# Nanobody mutations against a molybdopterin synthase sulfur carrier subunit

The target was the molybdopterin synthase sulfur carrier subunit of a Gammaproteobacteria bacterium. Its site comprised an acidic strand and nearby loops and helices. All structures and binding effects were computed, not measured.

Target sequence: MIKVRYIGMLSTNLEQDEEEVEWNEALSDVAALIDTICEGRAEVWSQSLHQKNLLISVNNSMVKANQLLSDGDEVMLLPPMSGG

Starting nanobody: QVQLQESGGGLVQAGGSLRLSCAASGSISSSDYMGWYRQAPGKEREFVATINGYGVLNYADSVKGRFTISRDNAKNTVYLQMNSLKPEDTAVYYCAVRSPSRPRTEEGVLYWGQGTQVTVSS

Structure prediction before any mutation:
């Protein structure tokens, strides 16, 4: 399993704060995970999770969307830093 | 139209286990969620668990760590493994197919099963 947590305004806009995704080799990196999560969902999911400067943590380390994933990883998705 | 066939309900003592199954007839998109809702006597139907064809899962807080949902895409079948059952889990369990948005609510449920009774005695 990969555990996914939505932090701050992401949780509010997506109306949930976490979910789990069964591990498989198609979940090669965070970008693939996000595509899987967004599949068939309302547009707010893609708008929120494909936005520029989305902050990503894997096992409490900040990473980029090309970070490789392993079974058991915990992914946190955070809204971009406020510029104002 | 999709038809849903539940099985595996019954009477079990507290602390025991049951496995529910739900087979769907017809075509279900891999992005659509299959899952379980339950209704105890005198209560509103509540979300239990959902899973889609890509393995995205959601659980109600009351069942996390005790219940496990899984899906066999080739058979269009969803399973609910229920462990450490409590009398509070007594309910009619409904299989459902729902659209991808807000998987924890009844909003967007496309098809309901007939329900299967789970009774947990103390």
């Amino acid at each position: 399993m990969i555990k996914v947590r939505y932090i701050g305004m992401l949780s509010t806009n997506l109306e949930q704060d976490e979910e789990e995704v069964e591990w498989n080799e198609a979940l090669s990196d965070v970008a693939a995970l996000i595509d899987t999560i967004c599949e068939g969902r309302a547009e707010v999911w893609s708008q929120s999770l494909h936005q520029k400067n989305l902050l990503i943590s894997v096992n409490n380390s900040m990473v980029k969307a090309n970070q490789l994933l392993s079974d058991g990883d915990e992914v946190m998705l955070l809204p971009p830093m406020s510029g104002g | 139209q999709v038809q849903l066939q539940e099985s595996g309900g019954g009477l079990v003592q507290a602390g025991g286990s049951l496995r529910l199954s739900c087979a769907a007839s017809g075509s279900i998109s891999s992005s659509d969620y299959m899952g379980w809702y339950r209704q105890a006597p005198g209560k509103e139907r509540e979300f239990v668990a959902t899973i889609n064809g890509y393995g995205v899962l959601n659980y109600a807080d009351s069942v996390k760590g005790r219940f496990t949902i899984s899906r066999d895409n080739a058979k269009n079948t969803v399973y609910l493994q229920m462990n450490s059952l409590k009398p509070e889990d007594t309910a009619v369990y409904y299989c459902a197919v729902r659209s991808p948005s807000r998987p924890r609510t009844e909003e967007g449920v496309l098809y309901w099963g007939q329900g299967t009774q789970v009774t947990v005695s103390s």

Numbering is sequential along each chain, without an antibody scheme. Initially, the nanobody's CDR2 lay along target E19–E22, with backbone hydrogen bonds from G55 to E22 and L57 to E20. Framework K64 formed a salt bridge with target E18, while CDR3 reached target E15, E18 and G40–A42. All mutations were in the binder, each step building on the best design so far.

## Step 1: S31E/Y33D

In CDR1, S31 grazed target E39 and G40, and Y33 hydrogen-bonded to target R41. S31E/Y33D was a predicted loss for binding and was discarded. No reliable complex emerged. Added carboxylates may have been repelled by this acidic surface.

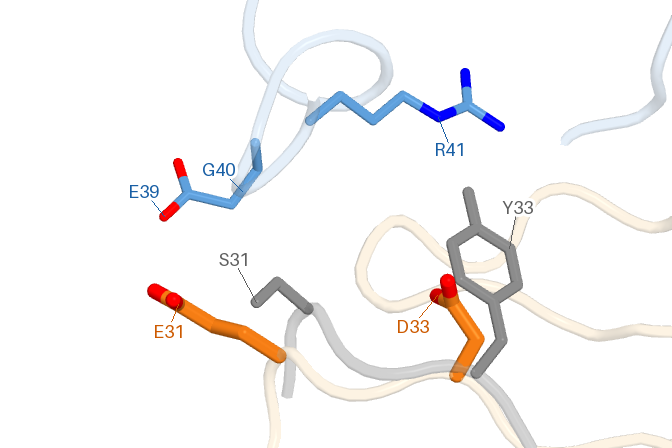
S31E/Y33D overlaid on the earlier pose near target E39–R41, with old side chains gray, new ones orange and target residues blue. Here and below, any dashes link polar atoms that lie close in one sampled model; the text goes by what most predictions agree on, which may be fewer bonds.

## Step 2: Y33A/S101N

Y33 bonded to target R41, and S101 in CDR3 to the backbone of target A42. Y33A/S101N appeared to impair modelled binding and was dropped. The binder's placement became uncertain, and neither mutation could be blamed individually.

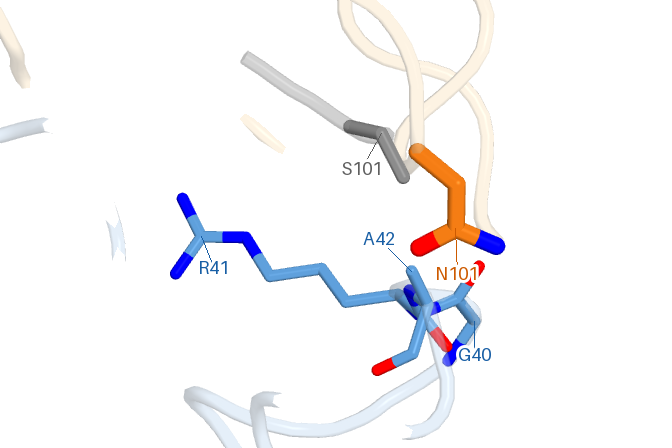
S101N overlaid on the earlier pose near target G40–A42.

## Step 3: S101N/E106L

In CDR3, S101 hydrogen-bonded to target A42, whereas E106 had no persistent contact. Predicted binding by S101N/E106L surpassed that of the starting design, and both mutations were kept. N101 preserved the backbone bond and added packing against target R41 and A42; L106 made no steady contact. The longer amide and the removal of a negative charge could each have helped.

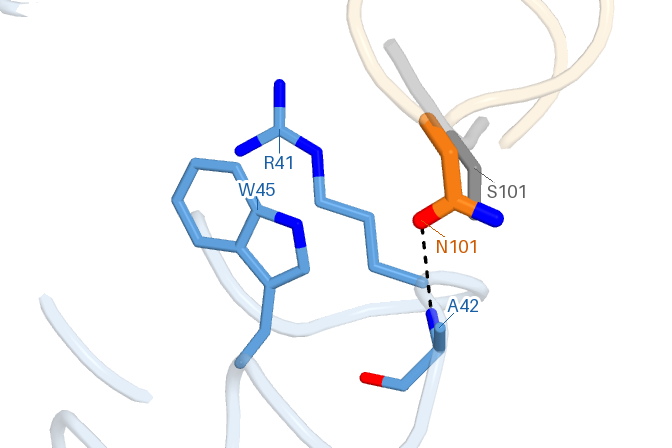
S101N beside target R41, A42 and W45.

## Step 4: Y33F/L57F

Y33 bonded to target R41, while L57 in CDR2 rested against target M1 and E20–E22. The Y33F/L57F variant was predicted to bind much worse and was discarded. It could not be placed confidently. A rigid ring at 57 may have crowded the strand pairing, although this mutation was not isolated.

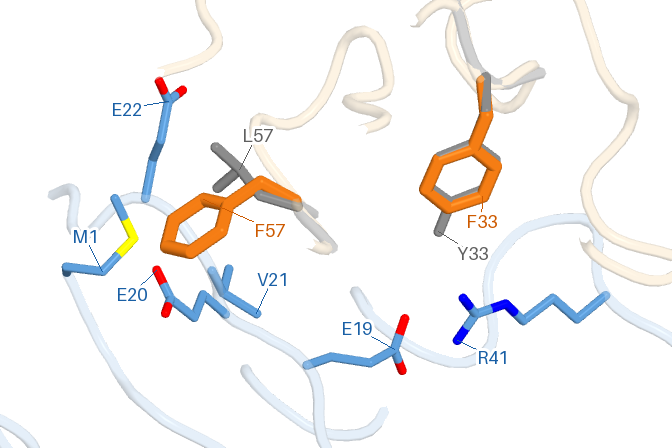
Y33F/L57F overlaid on the earlier pose near target M1, E19–E22 and R41.

## Step 5: Y54H/G55N

In CDR2, Y54 lay against target E39, and G55 paired with the backbone of target E22. Predicted binding under Y54H/G55N was impaired, and the pair was dropped. Yet H54 added a hydrogen bond to E39, and N55 added packing and another bond to E22. These gains did not explain the result; desolvating the glutamates or losing glycine's flexibility may have outweighed them.

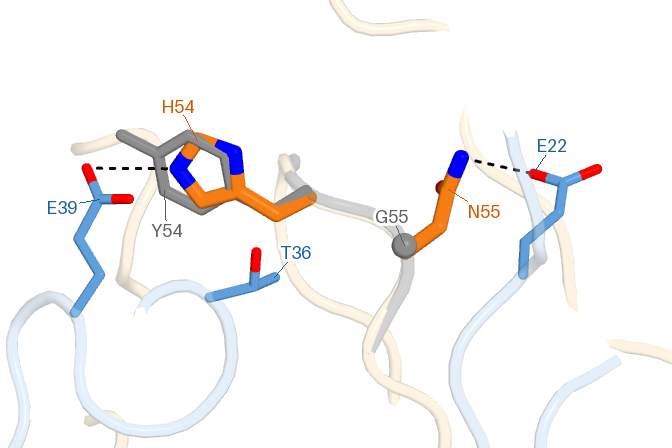
Y54H/G55N beside target E22, T36 and E39.

## Step 6: R104H

R104 in CDR3 hydrogen-bonded to the backbone of target E18. R104H was a large predicted loss and was not retained. The pose became unreliable. Histidine, shorter and mostly neutral, probably lacked arginine's reach and its attraction to the acidic surroundings.

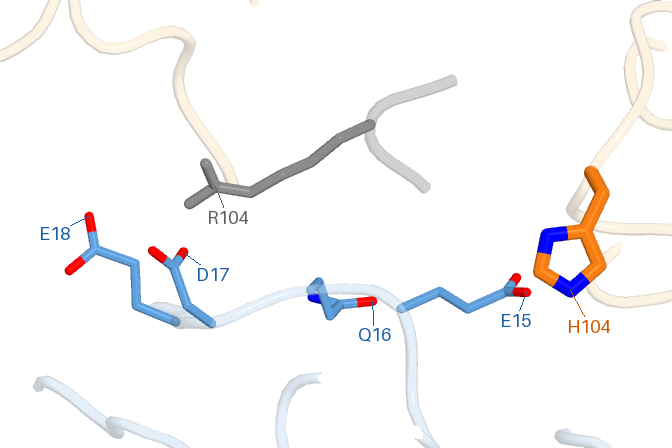
R104H overlaid on the earlier pose near target E15–E18.

## Step 7: L57I/P100W

L57 lay along the target strand, while P100 in CDR3 contacted target G40 and R41, bonding to R41 through its backbone. L57I/P100W appeared to impair modelled binding severely and was discarded. No dependable complex was obtained. Altered branching at 57 or the loss of proline's compact ring could have disturbed the fit.

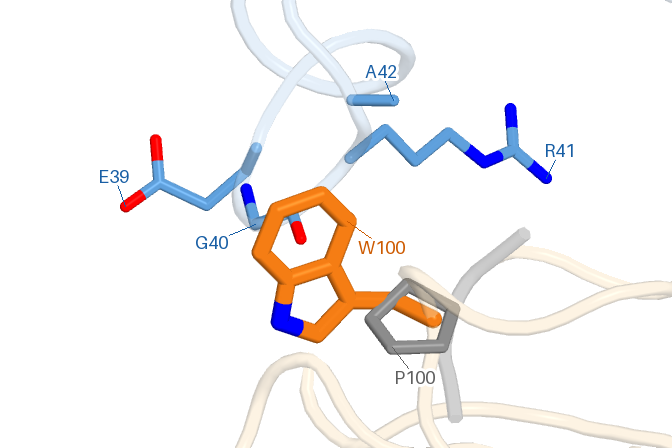
P100W overlaid on the earlier pose near target E39–A42.

## Step 8: N101Y

N101 nestled against target R41 and A42 and bonded to the A42 backbone. Predicted binding by N101Y trailed far behind the best design so far, so asparagine stayed. The variant's placement was uncertain. Tyrosine was probably too large for a position that accommodated serine and asparagine.

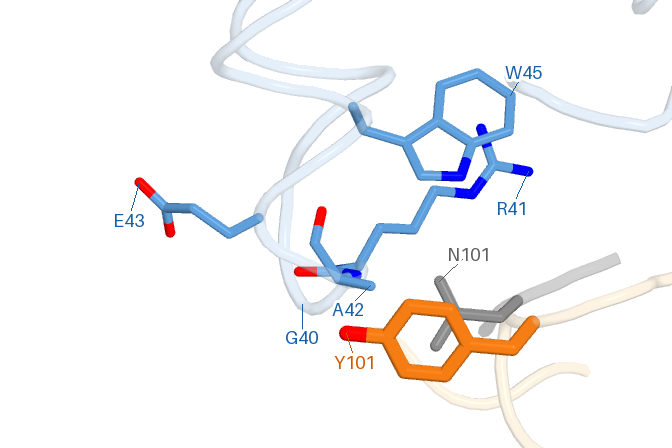
N101Y overlaid on the earlier pose near target G40–E43 and W45.

## Step 9: Y33A

Y33 still hydrogen-bonded to target R41. The Y33A variant was predicted to bind better and was adopted. A33 had no stable contact, and packing of binder S31 on target E39 and binder V56 on target V21 disappeared. These losses did not explain the gain, but the tyrosine bond was evidently dispensable. This design differed from the step 2 variant only by E106L, suggesting that position 106 mattered without contacting the target.

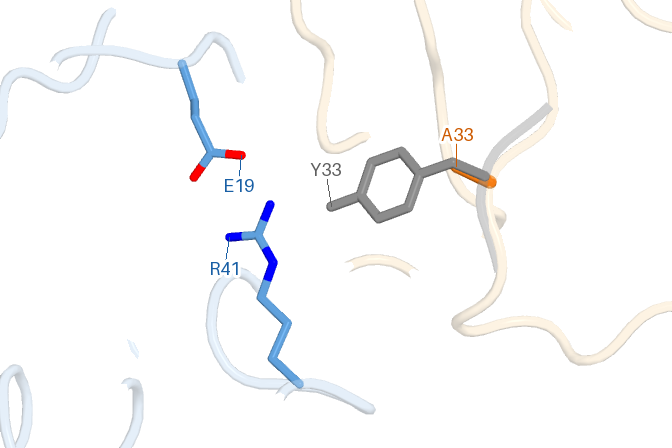
Y33A near target E19 and R41.

## Step 10: S31R/I51Q

S31 lay at the edge of target E39 and G40, and I51 in CDR2 brushed target E22. Predicted binding under S31R/I51Q was strongly impaired, and neither mutation was kept. The complex was poorly defined. Position 31 may have had little room for long side chains of either charge, or glutamine may have unsettled CDR2.

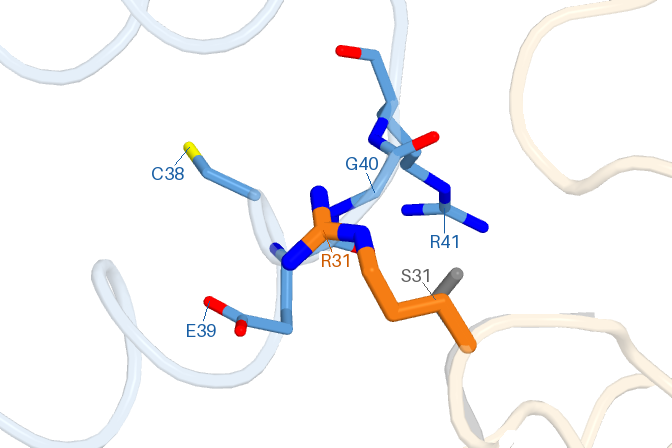
S31R overlaid on the earlier pose near target C38–R41.

## Step 11: S30R

S30 in CDR1 had no lasting target contact. S30R was a large predicted loss and was discarded. R30 only skimmed target E39, while binder R102 lost its packing against target E15. The added positive charge found no firm partner, though the contacts did not account for so large a decline.

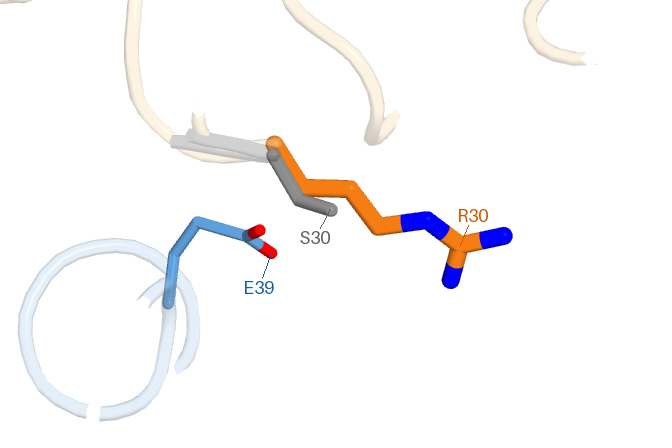
S30R near target E39, with the old binder overlaid on the new pose.

## Step 12: P100I

P100 sat against target G40 and R41, with a backbone bond to R41. P100I appeared to weaken modelled binding greatly and was dropped. No trustworthy pose resulted. Together with the variant containing tryptophan here, this suggested a need for proline's compactness or backbone constraint.

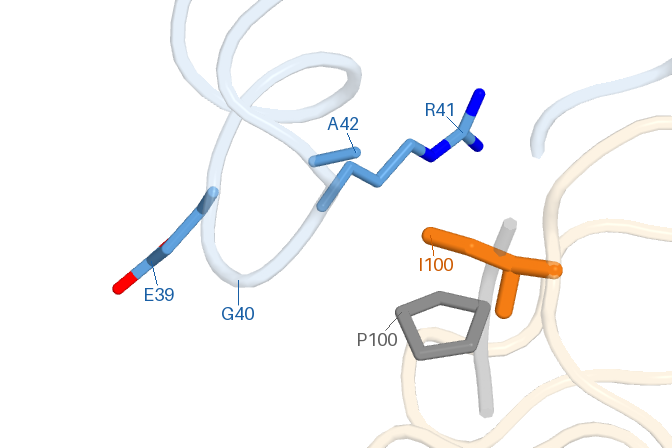
P100I near target E39–A42.

## Step 13: T105S

T105 in CDR3 made no sustained target contact. Predicted binding by T105S exceeded that of the best design so far, and it was carried forward. S105 also stayed clear of the target, while a hydrogen bond from binder N58 to target Q16 and a salt bridge from binder R104 to target D17 were lost. The contacts did not explain the improvement; removing a methyl group may have relaxed the loop.

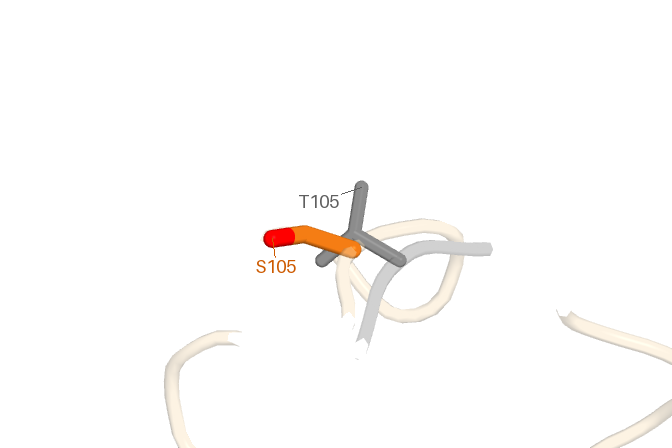
T105S, with no target residue close enough to be drawn.

## Step 14: R98G/S99D

Neither R98 nor S99, early in CDR3, touched the target consistently. The R98G/S99D variant was predicted to bind better, and both mutations were kept. The new residues also lacked steady contacts, but binder S31 gained a hydrogen bond to the target G40 backbone, and binder N101 gained one to target W45. Packing of binder P100 on target R41 and binder R102 on target E15 was lost. The pair may have acted by reshaping CDR3.

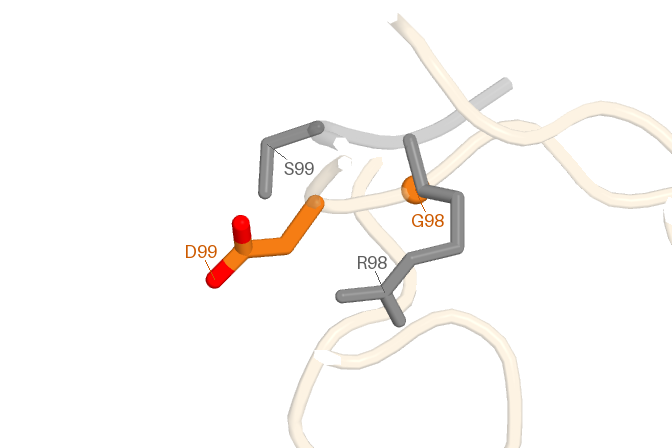
R98G/S99D, with no target residue within drawing range.

## Step 15: L57F/N58D

L57 contacted target M1 and E20–E22, and its CDR2 neighbor N58 both touched and hydrogen-bonded to target E19. Predicted binding under L57F/N58D was severely impaired, and the pair was discarded. The pose was indeterminate. Aspartate would have faced the like-charged E19, and phenylalanine may again have fitted poorly.

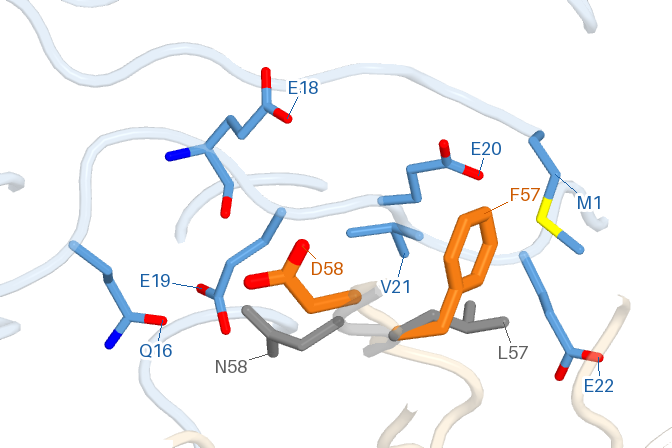
L57F/N58D overlaid on the earlier pose near target M1, Q16 and E18–E22.

## Step 16: V56P/N58H

V56 in CDR2 rested on target E19 and T36, and N58 bonded to target E19. V56P/N58H was a large predicted loss and was dropped. No reliable arrangement was found. Proline could have distorted the paired strand, and histidine may not have reproduced the amide's bonding geometry.

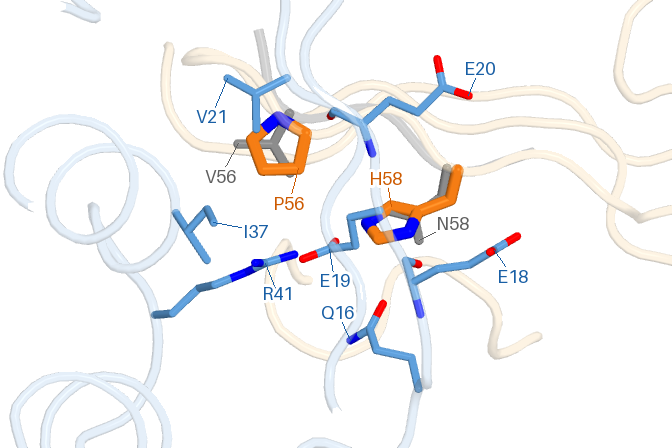
V56P/N58H overlaid on the earlier pose near target Q16, E18–V21, I37 and R41.

## Step 17: P103I

P103 in CDR3 lay against target Q16. P103I appeared to impair modelled binding markedly and was not kept. The binder's position became uncertain. Proline may have held the loop in a shape that presented neighboring R104 to the target.

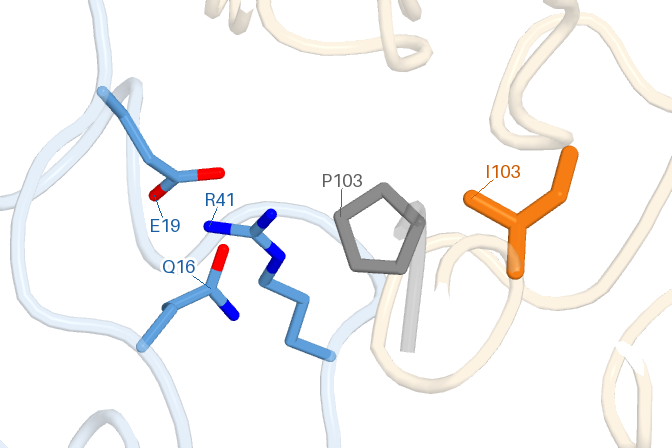
P103I overlaid on the earlier pose near target Q16, E19 and R41.

## Step 18: N58S

N58 pressed against target E19 and hydrogen-bonded to it. The N58S variant was predicted to bind far worse and was discarded. It yielded no dependable pose. Serine was probably too short; with the aspartate and histidine variants, this pointed to a preference for asparagine's size and neutral amide.

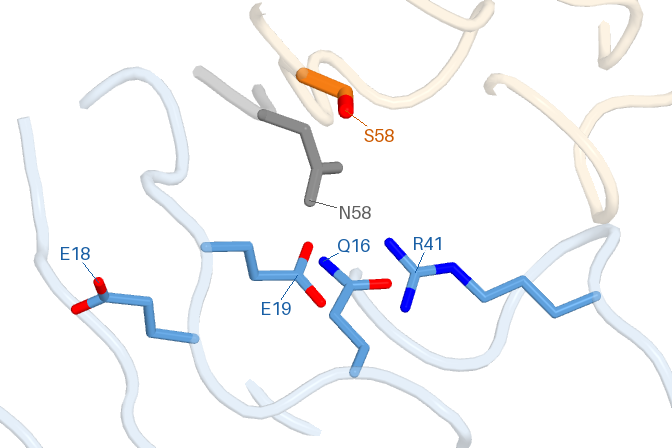
N58S near target Q16, E18, E19 and R41.

## Final design and site preferences

The best design came from step 14 and carried Y33A/R98G/S99D/S101N/T105S/E106L. It had a confidently modelled interface and far better predicted binding than the starting nanobody.

Final nanobody: QVQLQESGGGLVQAGGSLRLSCAASGSISSSDAMGWYRQAPGKEREFVATINGYGVLNYADSVKGRFTISRDNAKNTVYLQMNSLKPEDTAVYYCAVGDPNRPRSLEGVLYWGQGTQVTVSS

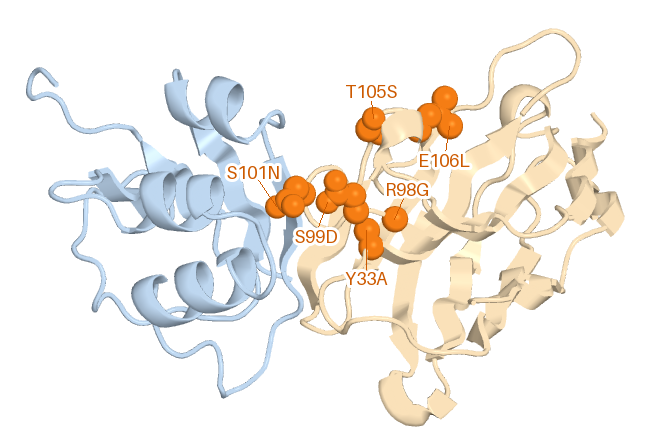
The final complex, with the target pale blue, the binder pale orange and side chains differing from the start as orange spheres.

Along target E19–E22, the predictions favored the original CDR2: backbone pairing through G55 and L57, aliphatic packing by V56 and L57, and the N58 amide facing E19. Binder Y54 and Y59 supplied aromatic packing against target E39 and E20. Beside target E18, the favored design retained positive binder residues, with K64 forming a salt bridge and R104 bonding to the backbone, although binder D61 left a like charge nearby.

At target G40–A42 and W45, the predictions favored compact binder residues: serine at 31, proline at 100 and asparagine at 101, with another proline at 103 against target Q16. Outside the direct contacts, they favored alanine at 33 and serine at 105 in the backgrounds tested, and glycine with aspartate at 98–99 as a pair. They argued against bulky replacements at 100 or 101, losing P103 or R104, altering N58, and adding charges or hydrogen bonds merely because a partner lay close by.